A methionine sits on a helix of the target, the lysozyme inhibitor LprI-like N-terminal domain-containing protein from Pandoraea, just beyond a loop bearing two aspartates. Our 79-residue minibinder starts out covering it with a strand and a helix. All structures and binding outcomes here are computed, and none has been measured.

The target: MIGAAAHAAPSAASASACNDPQDQATMNKCAMDAYKASDKKLNDAFQALNKKLSPEGKAALQKSQRAWIAWRDAQCTFETMGSDGGSIHPLVITTCFDELTKAQTKRLDRMNNCEEGDLSCTRP

The starting binder: MEPLKERRFSGVYAGKPYEVELKIYEAEDPAYLLVELKIYRNGKVIEEQRKLFIKEKATIISIVLAMYARSLPFLNRRQ

A model of the two together, with the target as the first chain:
Amino acid sequence: MIGAAAHAAPSAASASACNDPQDQATMNKCAMDAYKASDKKLNDAFQALNKKLSPEGKAALQKSQRAWIAWRDAQCTFETMGSDGGSIHPLVITTCFDELTKAQTKRLDRMNNCEEGDLSCTRP
Amino acid sequence: MEPLKERRFSGVYAGKPYEVELKIYEAEDPAYLLVELKIYRNGKVIEEQRKLFIKEKATIISIVLAMYARSLPFLNRRQ
């Protein structure tokens, strides 16, 4: 749409379009946009936590996050095999990415908000 | 009864084209939506579903995931 004819199309229509998507291509794009937003929130949570850690804690977090990314990719690939080869597959797998990314963000947020004295939630 | 909203789109699965039709109605309990899904192949209905959704939480995408995407593995077995 953006590279098409010079219509006076509203640039904010993407938010409206995602409230009421008309076709599968729009649904796929909306899911991707939602995932991009969730991915940004995860990256922000990671960076905020990383800043609070010792050098050894930083290294452990980075290693953990790399392993989690590899797992997320593999898990979502496995979970969504039923839609492989379907035109809806991008929607299905991106939704899986978004759900797992939100769950990981909550985990990092808990560590960012550890209360003093909570031995189960101590930032190294 | 006239639906609040209708959606019709085409999709492909395992190399085969399908047409999908969603009709969304207000349920008897106005807190809910009643959604009818029909999947067509070669102009014939091969799958029908009806499902209730909480109106405040339902989106078109969530409905498509809950009804259409979950049907795909079973469509190959109907051939």

That methionine is the target's M27. Substitutions are always in the binder, and each variant is built on the current lead, replacing it only if predicted to bind better.

## Y13L + L65Y

Binder Y13 hydrogen-bonds to the backbone of target G82 and touches S83, while binder L65 rests on target L91, V92 and T95. What is the predicted outcome of Y13L + L65Y?

No meaningful shift. L13 keeps S83 but loses the hydrogen bond, and Y65 keeps only V92 and T95. The pair seems tolerated, though its effects can't be separated.

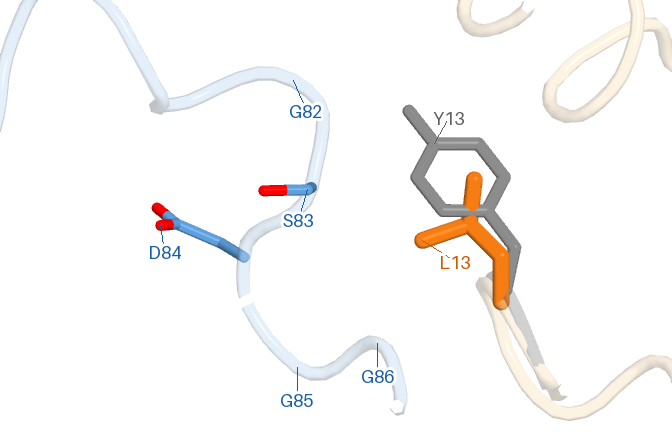
Y13L near target G82 to G86, with the old side chain in gray, the new in orange and target residues in blue. Each close-up shows one of several predicted models, with close polar atoms joined by dashes; the discussion ignores those that don't recur across predictions.

## V64L

V64, on the binder's helix, leans against target M27. Should V64L be expected to gain binding?

No, it loses predicted binding. The model can't place this binder reliably; perhaps the longer leucine crowds M27.

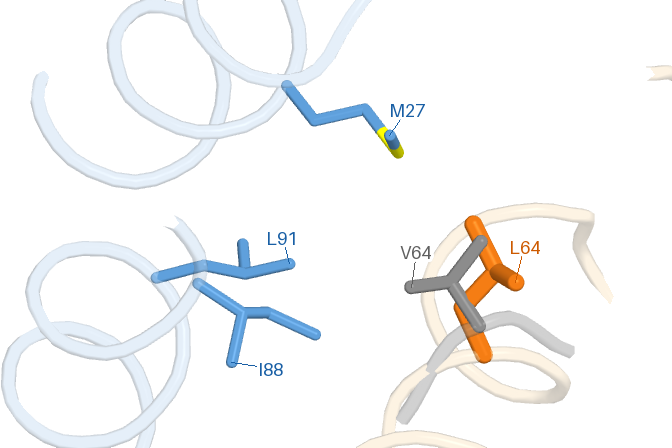
V64L beside target M27, I88 and L91.

## L65F

L65 covers the target's L91, V92 and T95. Is L65F predicted to be better, worse or the same?

Worse, with no trustworthy binding arrangement. Bulk alone is a poor explanation, since tyrosine was tolerated here alongside Y13L.

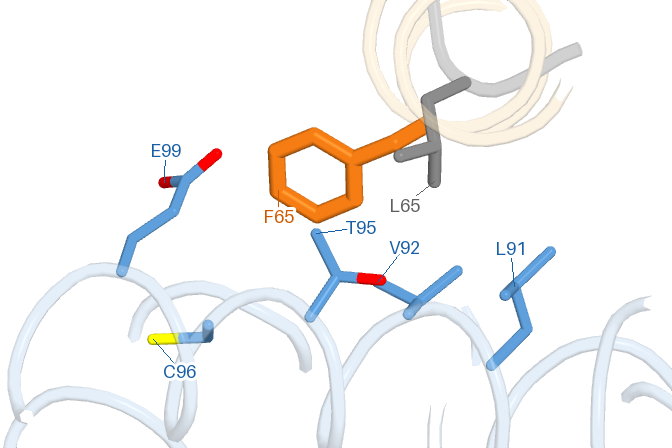
L65F near target L91, V92 and T95.

## E48K

Binder E48 has no lasting contact with the target. How does E48K affect the computed favourability of binding?

It is essentially unaffected. The lysine also stays clear, so the reversed charge probably has little to act on.

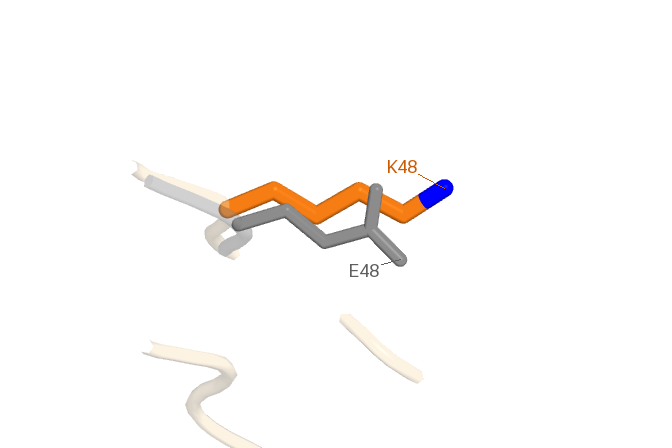
E48K, with no target residue close enough to draw.

## V12T

V12, on the binder's first strand, hydrogen-bonds to target S87 through its backbone. Does the model favour V12T or disfavour it?

It favours it, and this becomes the current lead. The same bonds remain, so contacts don't explain the gain. Threonine may suit this polar spot by adding a hydroxyl while keeping valine's strand-friendly branching.

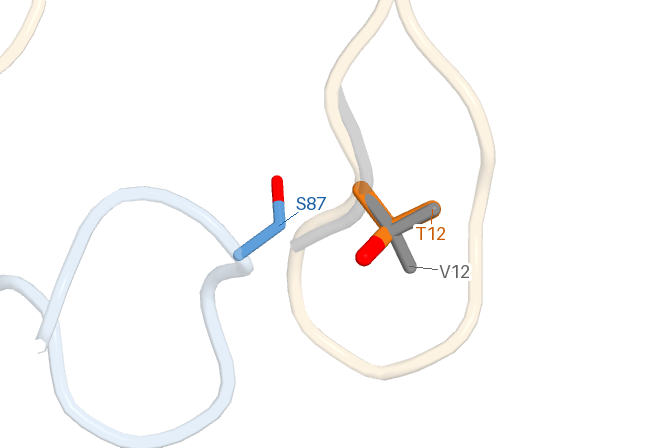
V12T beside target S87, with the old binder laid onto the new pose.

## E19I

Binder E19 makes no steady contact with the target. Is E19I bad news for predicted binding?

No, it's neutral news. Isoleucine finds no partner either, and binder R7 loses its hydrogen bond to the backbone of target P21 at no evident cost.

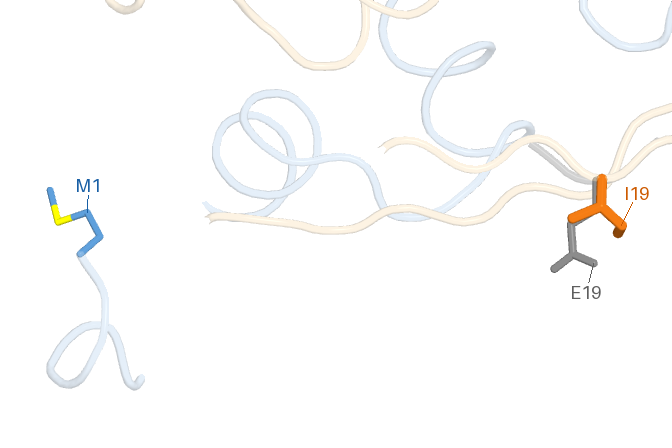
E19I with target M1.

## R7L + Y68W

Binder R7 forms a salt bridge with target D20, bonds to the P21 backbone and touches Q22; binder Y68 lies against target I88. What does R7L + Y68W do to predicted binding?

Nothing much, so the current lead stands. L7 trades the polar bonds for contact with M27, keeping Q22, and W68 stays on I88. Greasy contact may offset the lost bridge, or one substitution may mask the other.

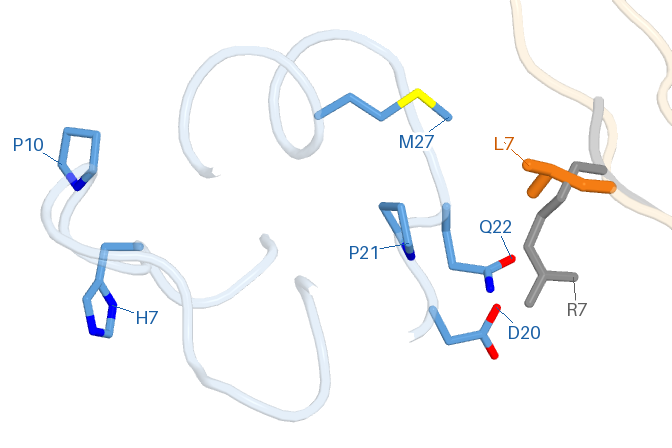
R7L near target D20, P21, Q22 and M27.

## F9Y + G11V

Binder F9 rests on target M27, and binder G11 only grazes target Q24 and S87. Is F9Y + G11V a predicted gain?

Yes, and both are carried forward. Y9 keeps M27, adds Q22 and D23, and hydrogen-bonds to the P21 backbone, while V11 settles against Q24. R7 lets go of P21 and Q22. Tyrosine plausibly suits this border between greasy and polar surface, but either substitution could be responsible.

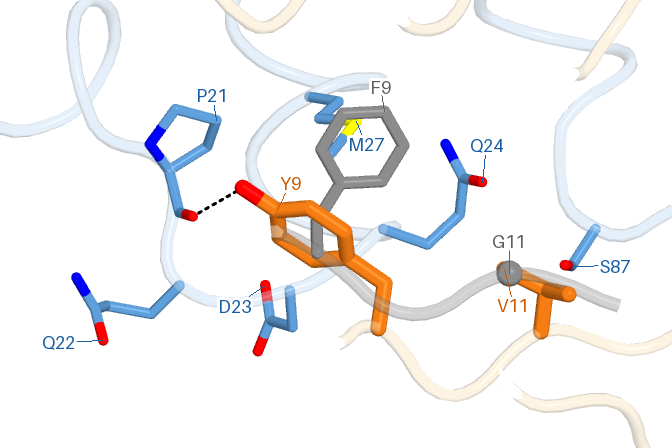
F9Y + G11V beside target P21 to Q24, M27 and S87.

## R7I

R7 now holds just its salt bridge to target D20. Does the model rate R7I better, worse or the same?

Far worse. I7 touches M27, the binder shifts, and Y9 loses P21, Q22 and D23. Since R7L was tolerated with F9 and Y68W, the trouble may be isoleucine's branched shape, or a need for arginine once Y9 is present.

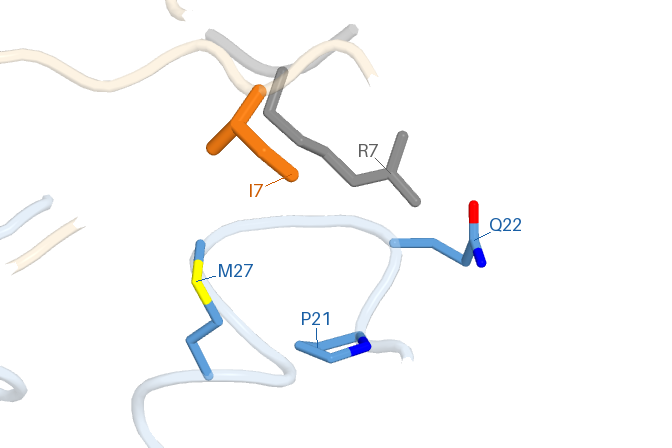
R7I near target P21, Q22 and M27, with the old binder laid onto the new pose.

## Y9V

Y9 bonds to the target's P21 backbone and spans Q22, D23 and M27. What does Y9V do to the computed favourability of binding?

It goes down. Valine touches only D23 and Q24, and R7's return to P21 and Q22 doesn't compensate. The ring's reach and its hydroxyl probably both help.

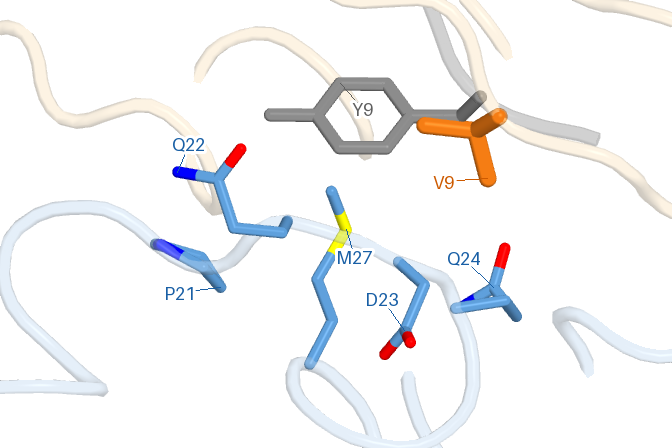
Y9V beside target P21 to Q24 and M27.

## N76K

N76, late in the binder's helix, has no regular target partner. Does N76K favour or disfavour predicted binding?

It favours it and joins the current lead. K76 has no steady partner either, leaving the gain unexplained, though lysine is generally a better helix former than asparagine.

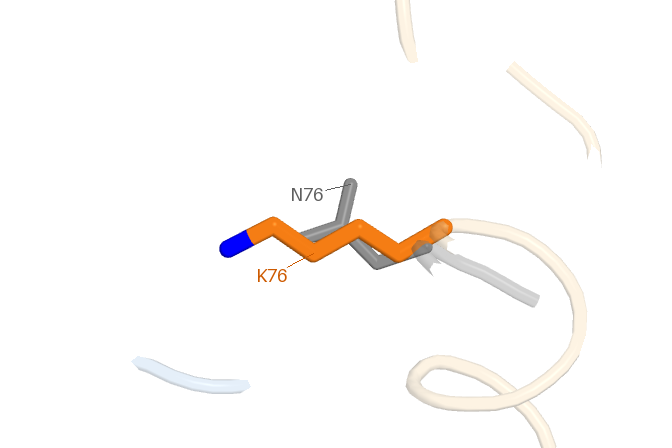
N76K, with no target residue close enough to draw.

## R7I with K76 present

R7 still pairs with target D20. Is R7I bad news in this background?

Yes, predicted binding suffers badly. I7 meets M27, the binder moves, and Y9 swaps P21, Q22 and D23 for Q24 and I88, apparently a poor trade.

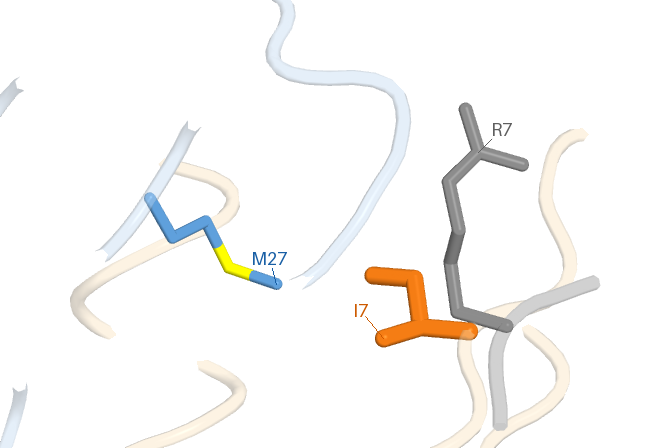
R7I beside target M27, with the old binder laid onto the new pose.

## L37M

L37, on the binder's third strand, doesn't steadily touch the target. What outcome is predicted for L37M?

An improvement, making this the current lead. M37 adds no lasting contact, so any benefit is presumably indirect, perhaps through the binder's own packing.

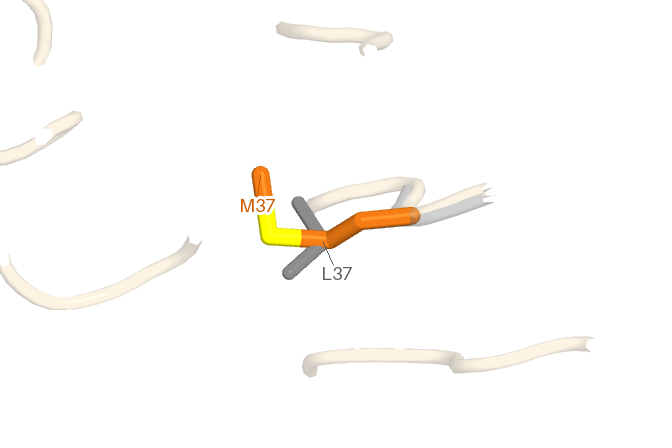
L37M, with no target residue close enough to draw.

## R7I with M37 present

R7's partner remains target D20. Should R7I count as a predicted gain here?

No, it is a large loss. With I7 on M27, the binder slides and Y9 leaves the P21 loop. New hydrogen bonds from binder S10 to target S87 evidently can't make up for it.

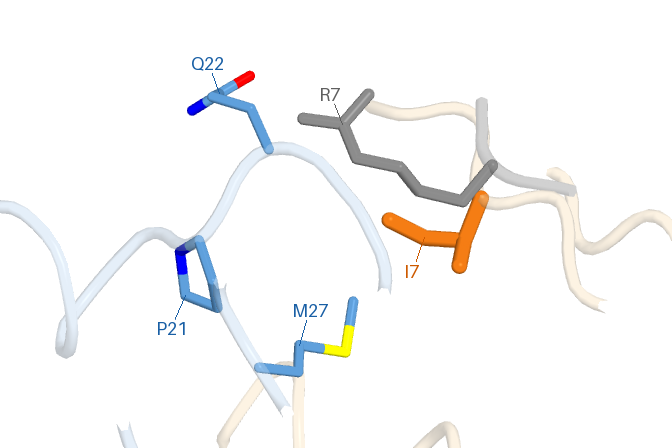
R7I near target P21, Q22 and M27, with the old binder laid onto the new pose.

## I61F

Binder I61 sits against target M27 and L91. Is I61F expected to bind better, worse or the same?

Far worse. The ring keeps both contacts and adds P21 and C30, while V11 loses Q24. It may be too bulky for the strand to sit properly: touching more need not mean fitting better.

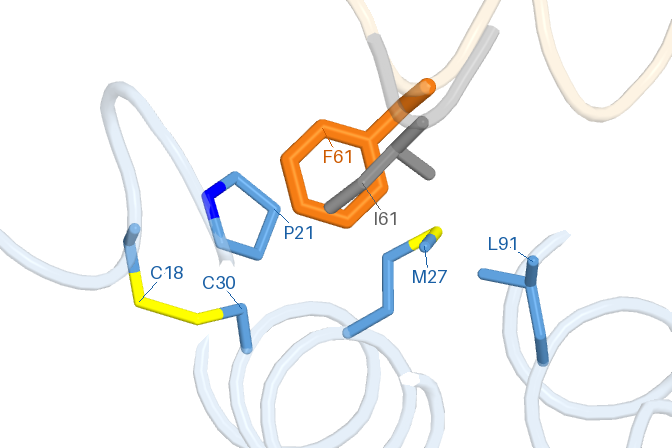
I61F among target C18, P21, M27, C30 and L91.

## T12K

T12's backbone bonds to target S87. How does T12K affect the modelled favourability of binding?

It drops, although those bonds survive. The contacts offer no explanation, but lysine lacks the short, branched shape that may steady this strand.

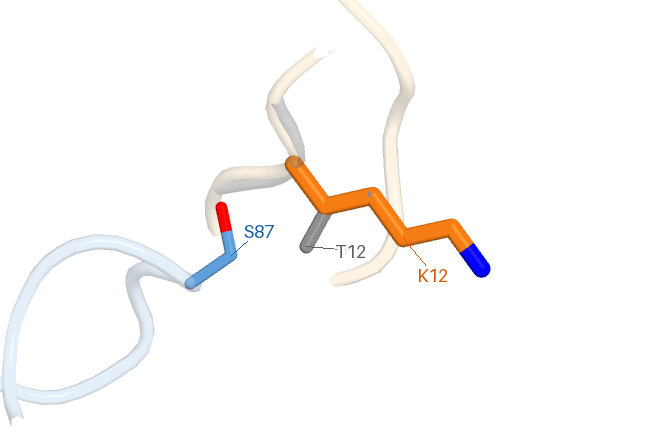
T12K beside target S87.

## Y68M

Binder Y68 lies on target I88. Do the predictions favour Y68M?

They disfavour it. Methionine still reaches I88, and binder I61 picks up target C30. As tryptophan was tolerated alongside R7L, a broad ring may cover I88 better than a flexible chain.

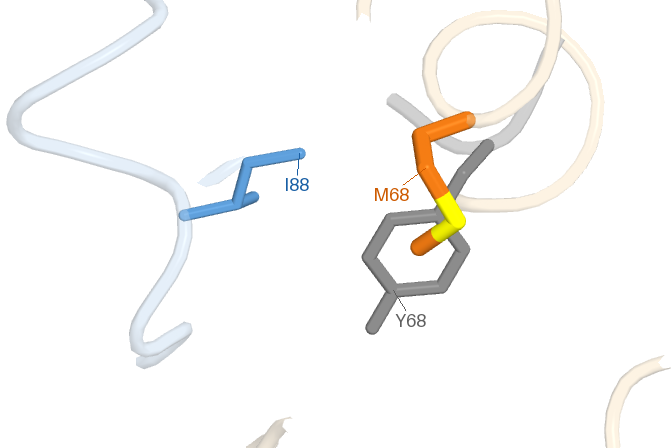
Y68M beside target I88.

## R7I + A14K

R7 bridges to target D20, and binder A14 shares a backbone hydrogen bond with target G85. Is R7I + A14K bad news?

Yes, predicted binding falls steeply. Both interactions vanish, I7 touches M27, and Y9 leaves the P21 loop as the binder shifts. R7I does similar damage alone, so A14K can't be judged.

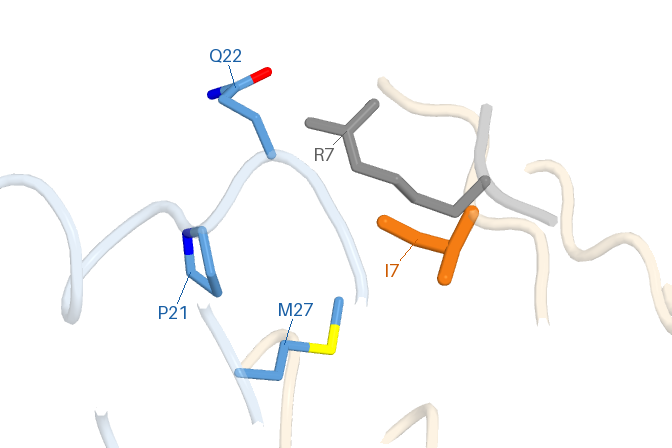
R7I near target P21, Q22 and M27, with the old binder laid onto the new pose.

## What this target wants

The best design carries F9Y, G11V, V12T, L37M and N76K. It has a confidently modelled interface and is predicted to bind far better than the start.

Its sequence: MEPLKERRYSVTYAGKPYEVELKIYEAEDPAYLLVEMKIYRNGKVIEEQRKLFIKEKATIISIVLAMYARSLPFLKRRQ

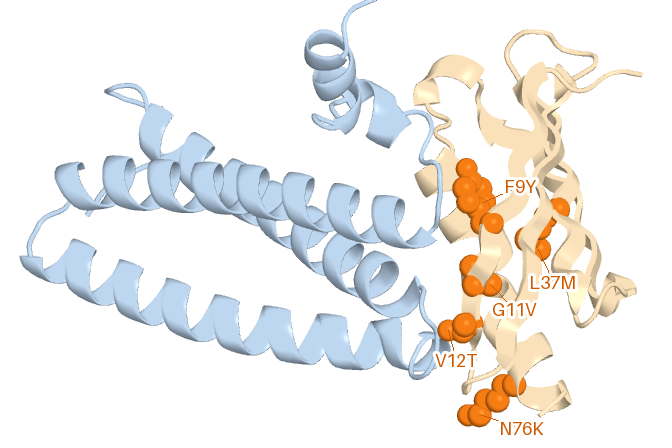
The final complex, with the target in pale blue, the binder in pale orange and changed side chains as orange spheres.

Along the binder's first strand, the predictions favour R7 paired with target D20, and tyrosine at 9 reaching from M27 to the P21 backbone, accompanied by V11 against Q24. Backbone hydrogen bonds from binder positions 12 and 14 hold target S87 and G85, with threonine the best residue tried at 12.

On the binder's helix, they favour keeping modest aliphatic side chains (I61, V64 and L65) over target M27, L91, V92 and T95, and an aromatic ring at 68 over I88. Binder M37 and K76 help without steady target contact, for unclear reasons.

Above all, the predictions argue against isoleucine at 7 and phenylalanine at 61, and also against V64L, L65F, Y9V, T12K and Y68M.